The target is a transcriptional regulatory protein from Bacillales.

Target sequence: MNLSTINNQSNEQRSINLGKEFSLALIMFHQTVAERVGLNLTDYKVLGIIPFEGLTAGEIASITGLSTGMVTTVVDRLEKKNFVYRDRDPDDRRKVIIKANFEKIGSELGPYFQSFGQEIGKVVSKYSPAEMEVINDYIRKTTEVFKRETKKIKQK

Starting minibinder sequence: SEEKRQEIKNRFLEFAKKILKEVLKKHGVDTPEIIEEQYKILSEKFEEAYKATDSEDELTLSLIFNRVDDVFLYELGQKIKEANQ

Structure prediction before any mutation:
């Protein structure tokens, strides 16, 4: 085994360990934000995927993989805390649309996202555009690995 | 396609503007001048975020624009609070 091979194996191990550490930090950040606003992680995740025009319970179930019964439970908890509300589709009044209360989300979650964004901006500013291009390429490629591996599990 | 990405961004911005107008109205600061000023600021922030992504995935774009709006509405809330003191 030569020095080049040893160095490549060490770099791979370092990247894998950094990826595990990053993943844990990311999960813990979101879990902590959820707890601060009185939500468990599942409710927080559902809230975060609701677009401006809202979603039906069926659409939420499809996106999240949750059962329809679980989605109803999550929506009920979010509505009790005034993070979402139920509305009618203007094109079909029998169709219930779940909409996020964006003013409440802004006031309660906005500070955490603003602070995080500012600190990430400081990190990004330490790198040249060429360095950031390489870093961004790595992130894109690893994001695709996550998406591909997730799809494989769901297709089983 | 660039057309698909633009359509998604424009649709999300249109909804975000409706929400912004209701927030301004709720707080009694909805003069035409303030509404237009805030629309311009929100539109600029949406355009900045749009230029920073190549995604055509609607869920990904929704997450991006939701975070932009969360920060925008928080900052707006702080401005309103300061103005009422």
């Amino acid at each position: 085994m030569n020095l080049s091979t040893i160095n490549n194996q060490s770099n791979e191990q370092r990247s894998i360990n950094l990826g595990k550490e990053f993943s844990l930090a990311l999960i813990m950040f979101h879990q902590t934000v959820a707890e601060r606003v009185g939500l468990n992680l599942t409710d927080y995740k559902v809230l975060g995927i609701i677009p401006f025009e809202g979603l039906t319970a069926g659409e939420i179930a499809s996106i999240t993989g949750l059962s329809t019964g679980m989605v109803t439970t999550v929506v009920d908890r979010l509505e009790k805390k005034n993070f979402v509300y139920r509305d009618r589709d203007p094109d079909d009044r029998r169709k219930v649309i779940i909409k996020a209360n964006f003013e409440k989300i802004g006031s309660e979650l906005g500070p955490y996202f603003q602070s995080f964004g500012q600190e990430i901006g400081k990190v990004v500013s330490k790198y040249s555009p060429a360095e950031m291009e390489v870093i961004n390429d790595y992130i894109r490629k690893t994001t695709e690995v996550f998406k591909r591996e997730t799809k494989k599990i769901k297709q089983k | 396609s660039e057309e698909k990405r633009q359509e998604i961004k424009n649709r999300f911005l249109e909804f975000a503007k409706k929400i912004l107008k209701e927030v301004l109205k709720k707080h009694g600061v909805d003069t035409p001048e303030i509404i237009e000023e805030q629309y311009k600021i929100l539109s600029e922030k949406f355009e900045e975020a749009y230029k920073a992504t190549d995604s055509e995935d609607e869920l990904t774009l929704s997450l991006i624009f939701n975070r932009v709006d969360d920060v925008f509405l928080y900052e707006l809330g702080q401005k309103i609070k300061e103005a009422n003191q």

Every structure and binding outcome described here is a computed prediction, with no experimental measurement behind it.

The first mutant carries D69F, in helix 3 of the binder, and the calculations indicate that it strongly favors complex formation relative to the starting design. The original aspartate lies against target F52, which puts a charged group beside a nonpolar ring. Phenylalanine keeps that contact and also reaches target F102, although binder I19 loses touch with F52. The likely benefit is that an aromatic side chain now joins the two target rings, without the cost of stripping water from a carboxylate. This mutant becomes the baseline, the design on which further replacements are made and against which they are judged.

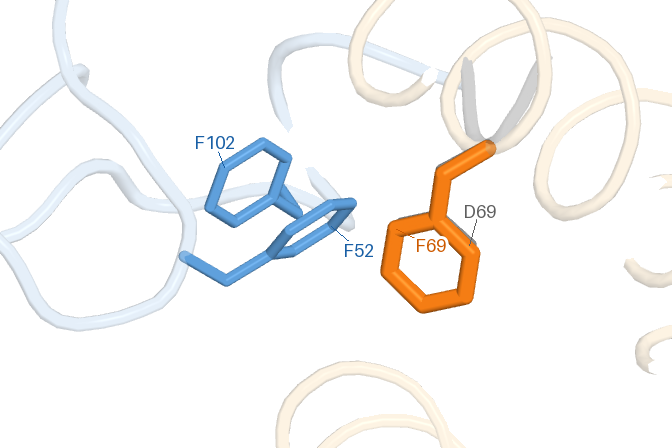
D69F beside target F52 and F102, with the old side chain in gray, the new one in orange and target residues in blue. Throughout, dashed lines are the polar contacts of just the one model drawn; the text goes by what most predictions agree on, which may be fewer bonds.

The F12K mutant, altered in helix 1, is predicted to be a better binder than the baseline. Phenylalanine at this position rests against target F52. Lysine does too, and it adds a salt bridge to target E53, while binder I19 regains its contact with F52. Lysine probably suits this loop because its hydrocarbon stem can lie along the ring while its charged tip meets the neighboring acid. F12K joins D69F in the baseline.

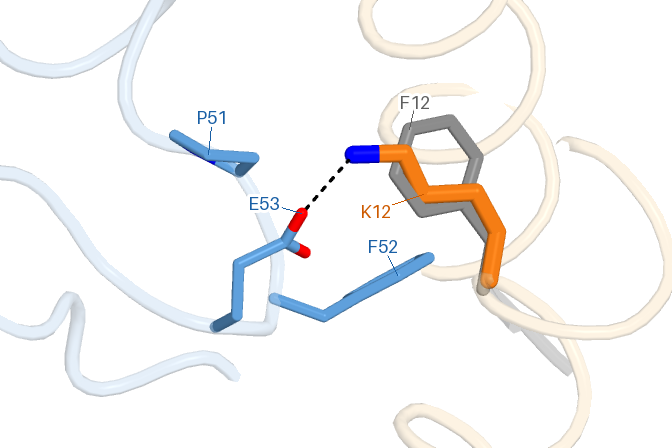
F12K with target P51, F52 and E53.

For Y74L, in helix 3, the predicted result is much poorer binding. Tyrosine lies against G110, P111 and Q114 on a target helix, and leucine touches the same residues. A salt bridge even appears elsewhere, between binder D54 and target R140, so the contacts alone do not explain the loss. A broad, flat ring may cover this surface better than a short, branched chain. The baseline keeps Y74.

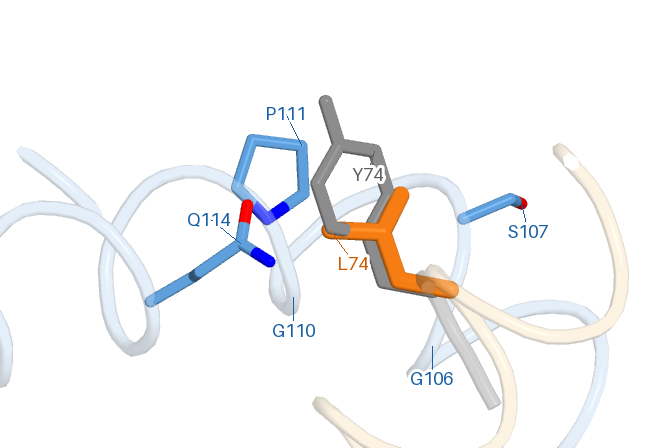
Y74L with target G106, S107, G110, P111 and Q114.

The calculations indicate that D70G, also in helix 3, is roughly neutral toward complex formation. In the baseline, the aspartate sits against target I105, whereas glycine only grazes target G106 and G110. Since removing the side chain changes so little, aspartate may contribute about as much in packing as it costs by placing a charge near nonpolar residues. The replacement is not carried forward.

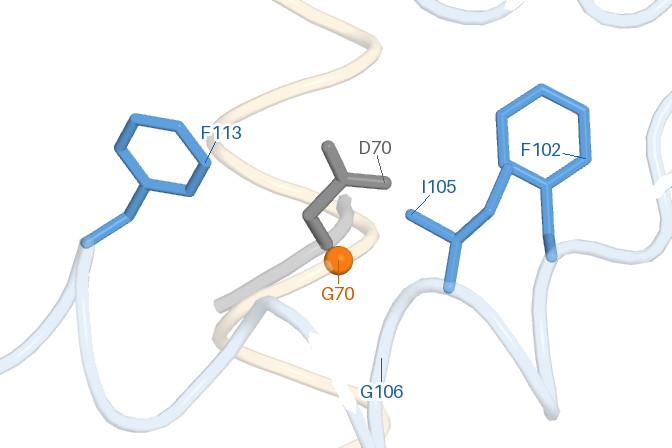
D70G with target F102, I105, G106 and F113.

As modelled, the I19N mutant binds the target less well than the baseline. Isoleucine projects from helix 1 to meet both target F52 and F102. Asparagine makes only a glancing contact with F102, and a baseline contact between binder F65 and target F52 also disappears. A polar amide appears to be a poor substitute for hydrocarbon among these rings, and I19 stays.

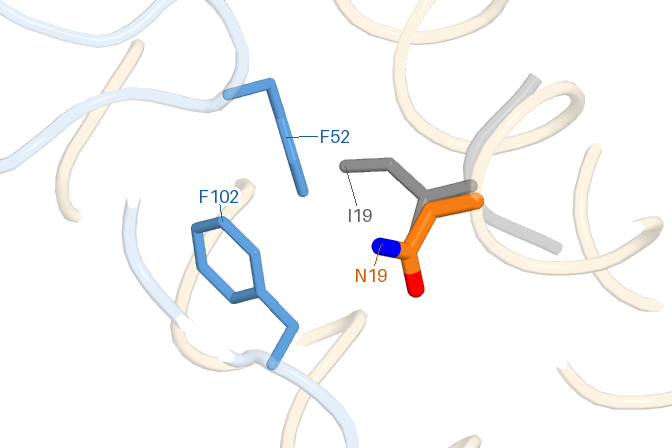
I19N with target F52 and F102.

With E56D, in a binder loop, predicted binding is essentially unaffected. Neither glutamate nor aspartate makes a lasting contact with the target. The replacement preserves the negative charge and shortens the side chain by one methylene group, a change the interface has little reason to register. The baseline retains E56.

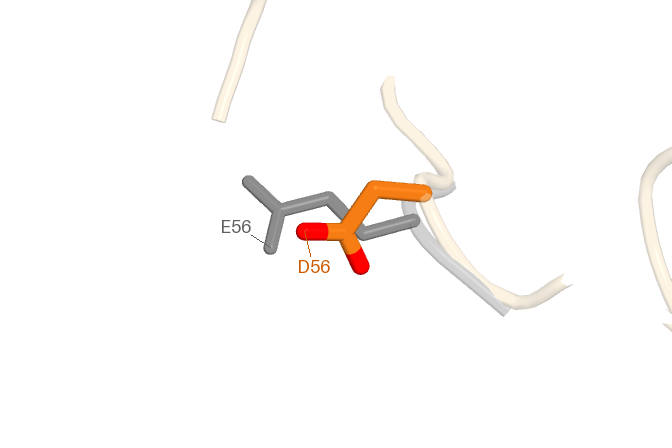
E56D, with no target residue near enough to be drawn.

By calculation, K12W in helix 1 strongly disfavors complex formation. Tryptophan touches target P51 as well as F52, but it gives up the salt bridge to target E53. Other contacts also lapse: binder V23 with target E103, binder L63 with target I49, and binder F65 with target F52. Together with the earlier phenylalanine, this suggests that charge pairing is worth more here than aromatic surface, and the bulky indole may also disturb how the binder sits. K12 is kept.

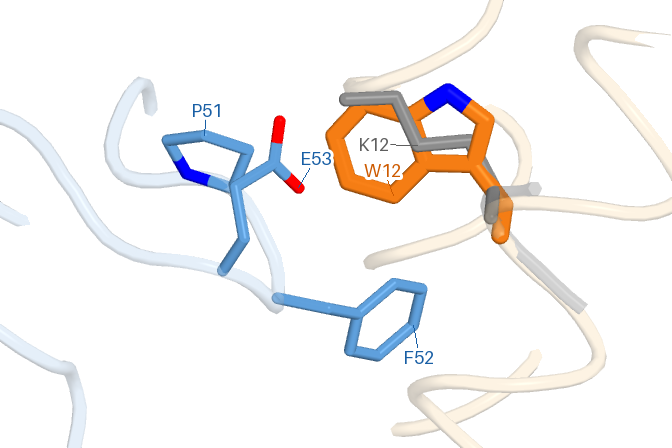
K12W with target P51, F52 and E53.

The F15E mutant, changed one turn further along helix 1, is expected to bind about as well as the baseline. Glutamate lies against target F52 and E53, as phenylalanine does, although the salt bridge from binder R11 to target E53 is lost. Apparently neither the ring nor that bridge is essential in this setting, even with a new acid close to the target's own. F15 remains in the baseline.

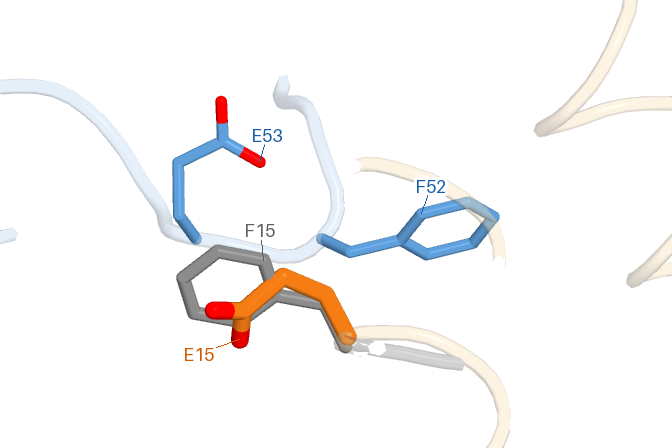
F15E with target F52 and E53.

The computed outcome for N66K, in helix 3, is poorer binding. Asparagine forms a hydrogen bond to the backbone of target I50 and rests against target F102. Lysine bonds to the backbone of target L47, G48 and I50 and lies against I50 and F102, while binder F65 parts from target F52. A longer list of contacts therefore need not mean a better fit. Confining a flexible, charged side chain may cost more than the added bonds return, and N66 is retained.

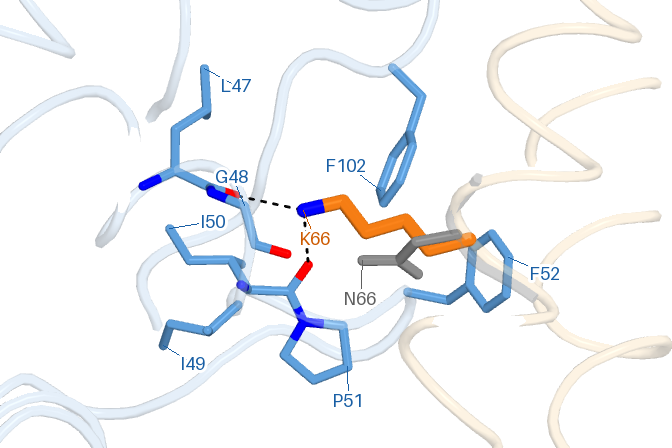
N66K with target residues L47 through F52, and F102.

The calculations indicate that F46W, in helix 2, disfavors complex formation. Both aromatic side chains meet target F52. Around them, binder K12 gains packing against target E53, and binder F65 loses its contact with F52. One plausible reading is that the larger ring crowds the group of side chains surrounding this target residue. The baseline keeps F46.

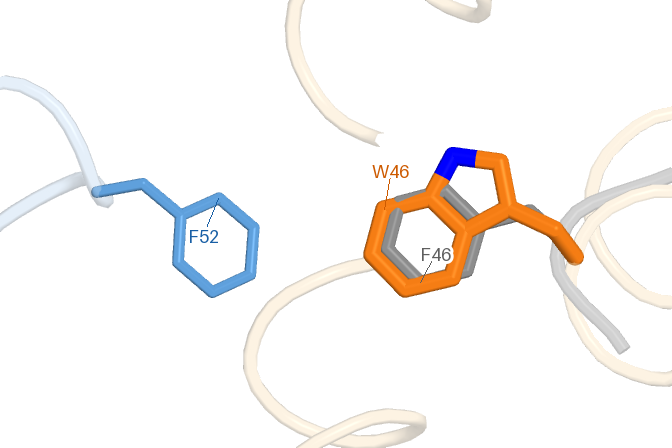
F46W with target F52.

In the predictions, the E75H mutant is about as good a binder as the baseline. Glutamate at this helix 3 position forms a hydrogen bond with target Q114. Histidine preserves the bond and adds some packing against the same residue. Because the glutamine amide is neutral and can both donate and accept hydrogen bonds, either polar partner may serve. The replacement is not adopted.

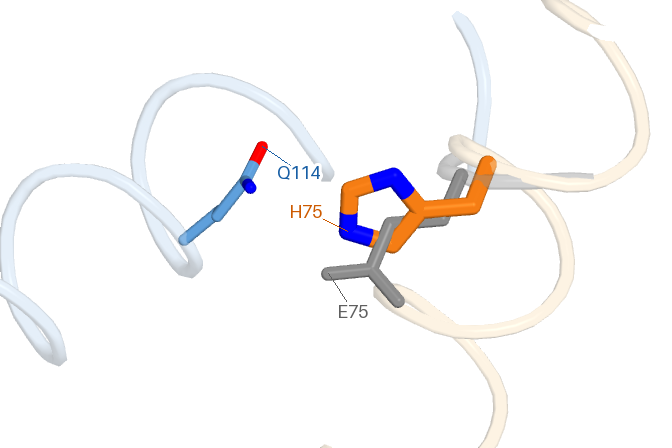
E75H with target Q114.

For D70I, the prediction is improved binding. Where aspartate meets only target I105, isoleucine reaches from helix 3 to target F102, I105 and F113, which together form a hydrophobic patch. The earlier glycine mutant is a useful comparison, since it removes the same charge with no clear effect. The gain therefore seems to depend on filling the space with a nonpolar side chain. D70I enters the baseline alongside F12K and D69F.

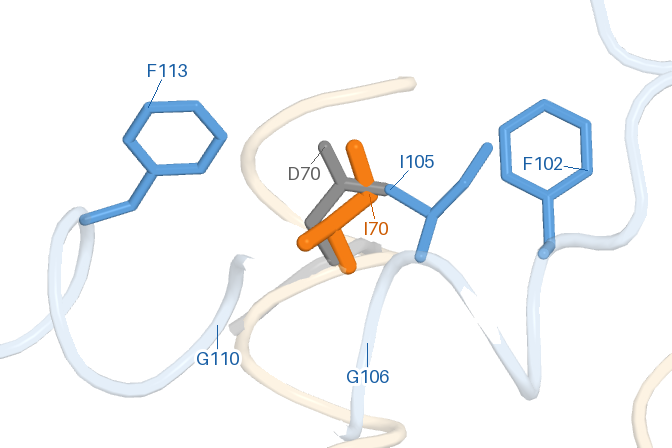
D70I with target F102, I105, G106, G110 and F113.

F69D restores the starting residue in helix 3, and the calculations indicate that it disfavors complex formation. Aspartate still touches target F52 but no longer reaches target F102, and binder F65 loses its contact with F52 as well. This agrees with the first mutant and suggests that the neighboring isoleucine at binder position 70 does not make the bridging ring redundant. F69 stays.

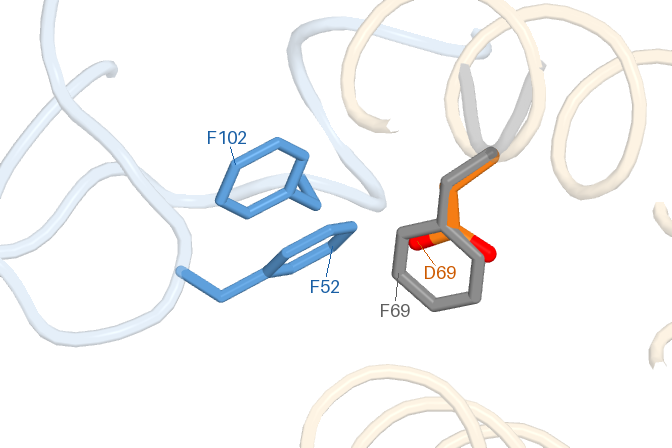
F69D with target F52 and F102.

The L59S mutant is modelled as binding about as well as the baseline. Leucine, near the start of helix 3, only brushes target I49 and I63, and serine makes no persistent contact. Binder L63 also separates from target I49, and binder I19 and F65 from target F52. These losses carry no clear penalty here, which cautions against blaming earlier outcomes on the F65 contact alone. L59 is retained.

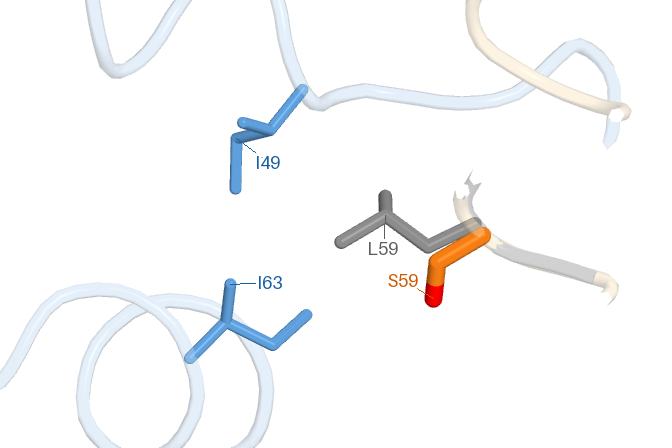
L59S with target I49 and I63.

With L59V at the same position, computed binding is essentially unchanged. The shorter valine keeps a faint contact with target I63 and no longer reaches target I49. Since leucine, serine and valine all perform similarly, this position probably lies too near the edge of the interface for these differences in size and polarity to matter. The baseline stays as it is.

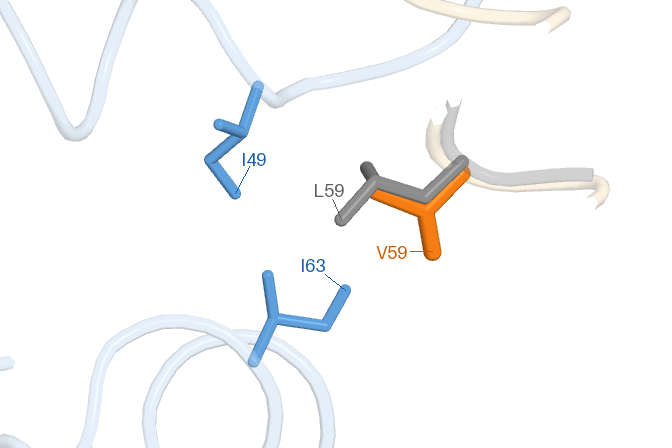
L59V with target I49 and I63.

The calculations indicate that F15K, in helix 1, is about neutral toward complex formation. Like phenylalanine, lysine lies against target F52 and E53, but it forms no salt bridge of the kind made by binder K12. An aromatic, an acidic and a basic residue all fare alike here, so the value of a positive charge seems to depend on its exact placement. The replacement is not carried forward.

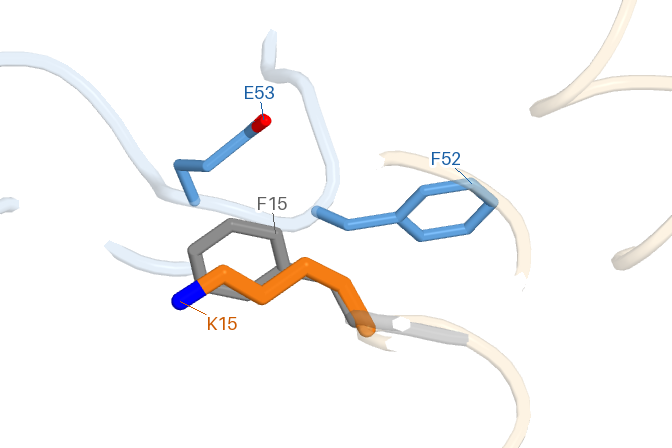
F15K with target F52 and E53.

The best design in the series is F12K+D69F+D70I. It is predicted to bind far better than the starting design, and its interface is modelled with confidence.

Final sequence: SEEKRQEIKNRKLEFAKKILKEVLKKHGVDTPEIIEEQYKILSEKFEEAYKATDSEDELTLSLIFNRVFIVFLYELGQKIKEANQ

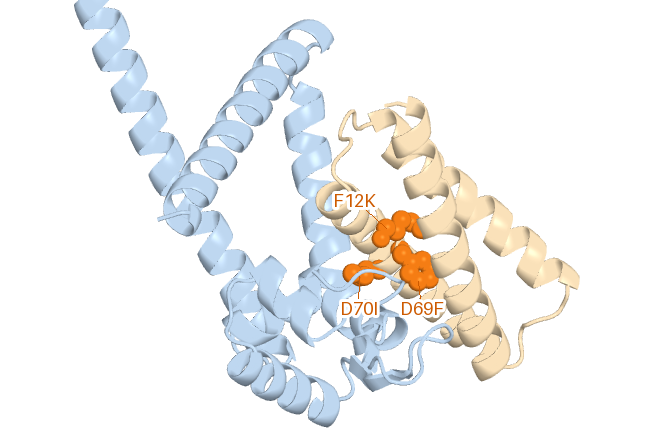
The final complex, with the target in pale blue, the binder in pale orange and the side chains of F12K+D69F+D70I as orange spheres.

Against this target, the predictions favor a binder that covers target F52, F102, I105 and F113 with well-fitted nonpolar side chains. On the binder, that means phenylalanine at position 69 and isoleucine at 19, each spanning target F52 and F102, and isoleucine at 70 against target F102, I105 and F113. Around this core, the favored binder residues are lysine at 12 to pair with target E53, phenylalanine at 46 beside target F52, a compact, neutral asparagine at 66 to bond with the backbone of target I50, and tyrosine at 74 to cover target G110, P111 and Q114.

The predictions argue against aspartate at binder positions 69 and 70, asparagine at 19, tryptophan at 12 or 46, lysine at 66 and leucine at 74. Binder positions 15, 56, 59 and 75 tolerate the replacements tried, without clear gain. Overall, predicted binding improves where a side chain matches the chemistry and apparent space of its site, and added bulk or extra contacts alone are not enough.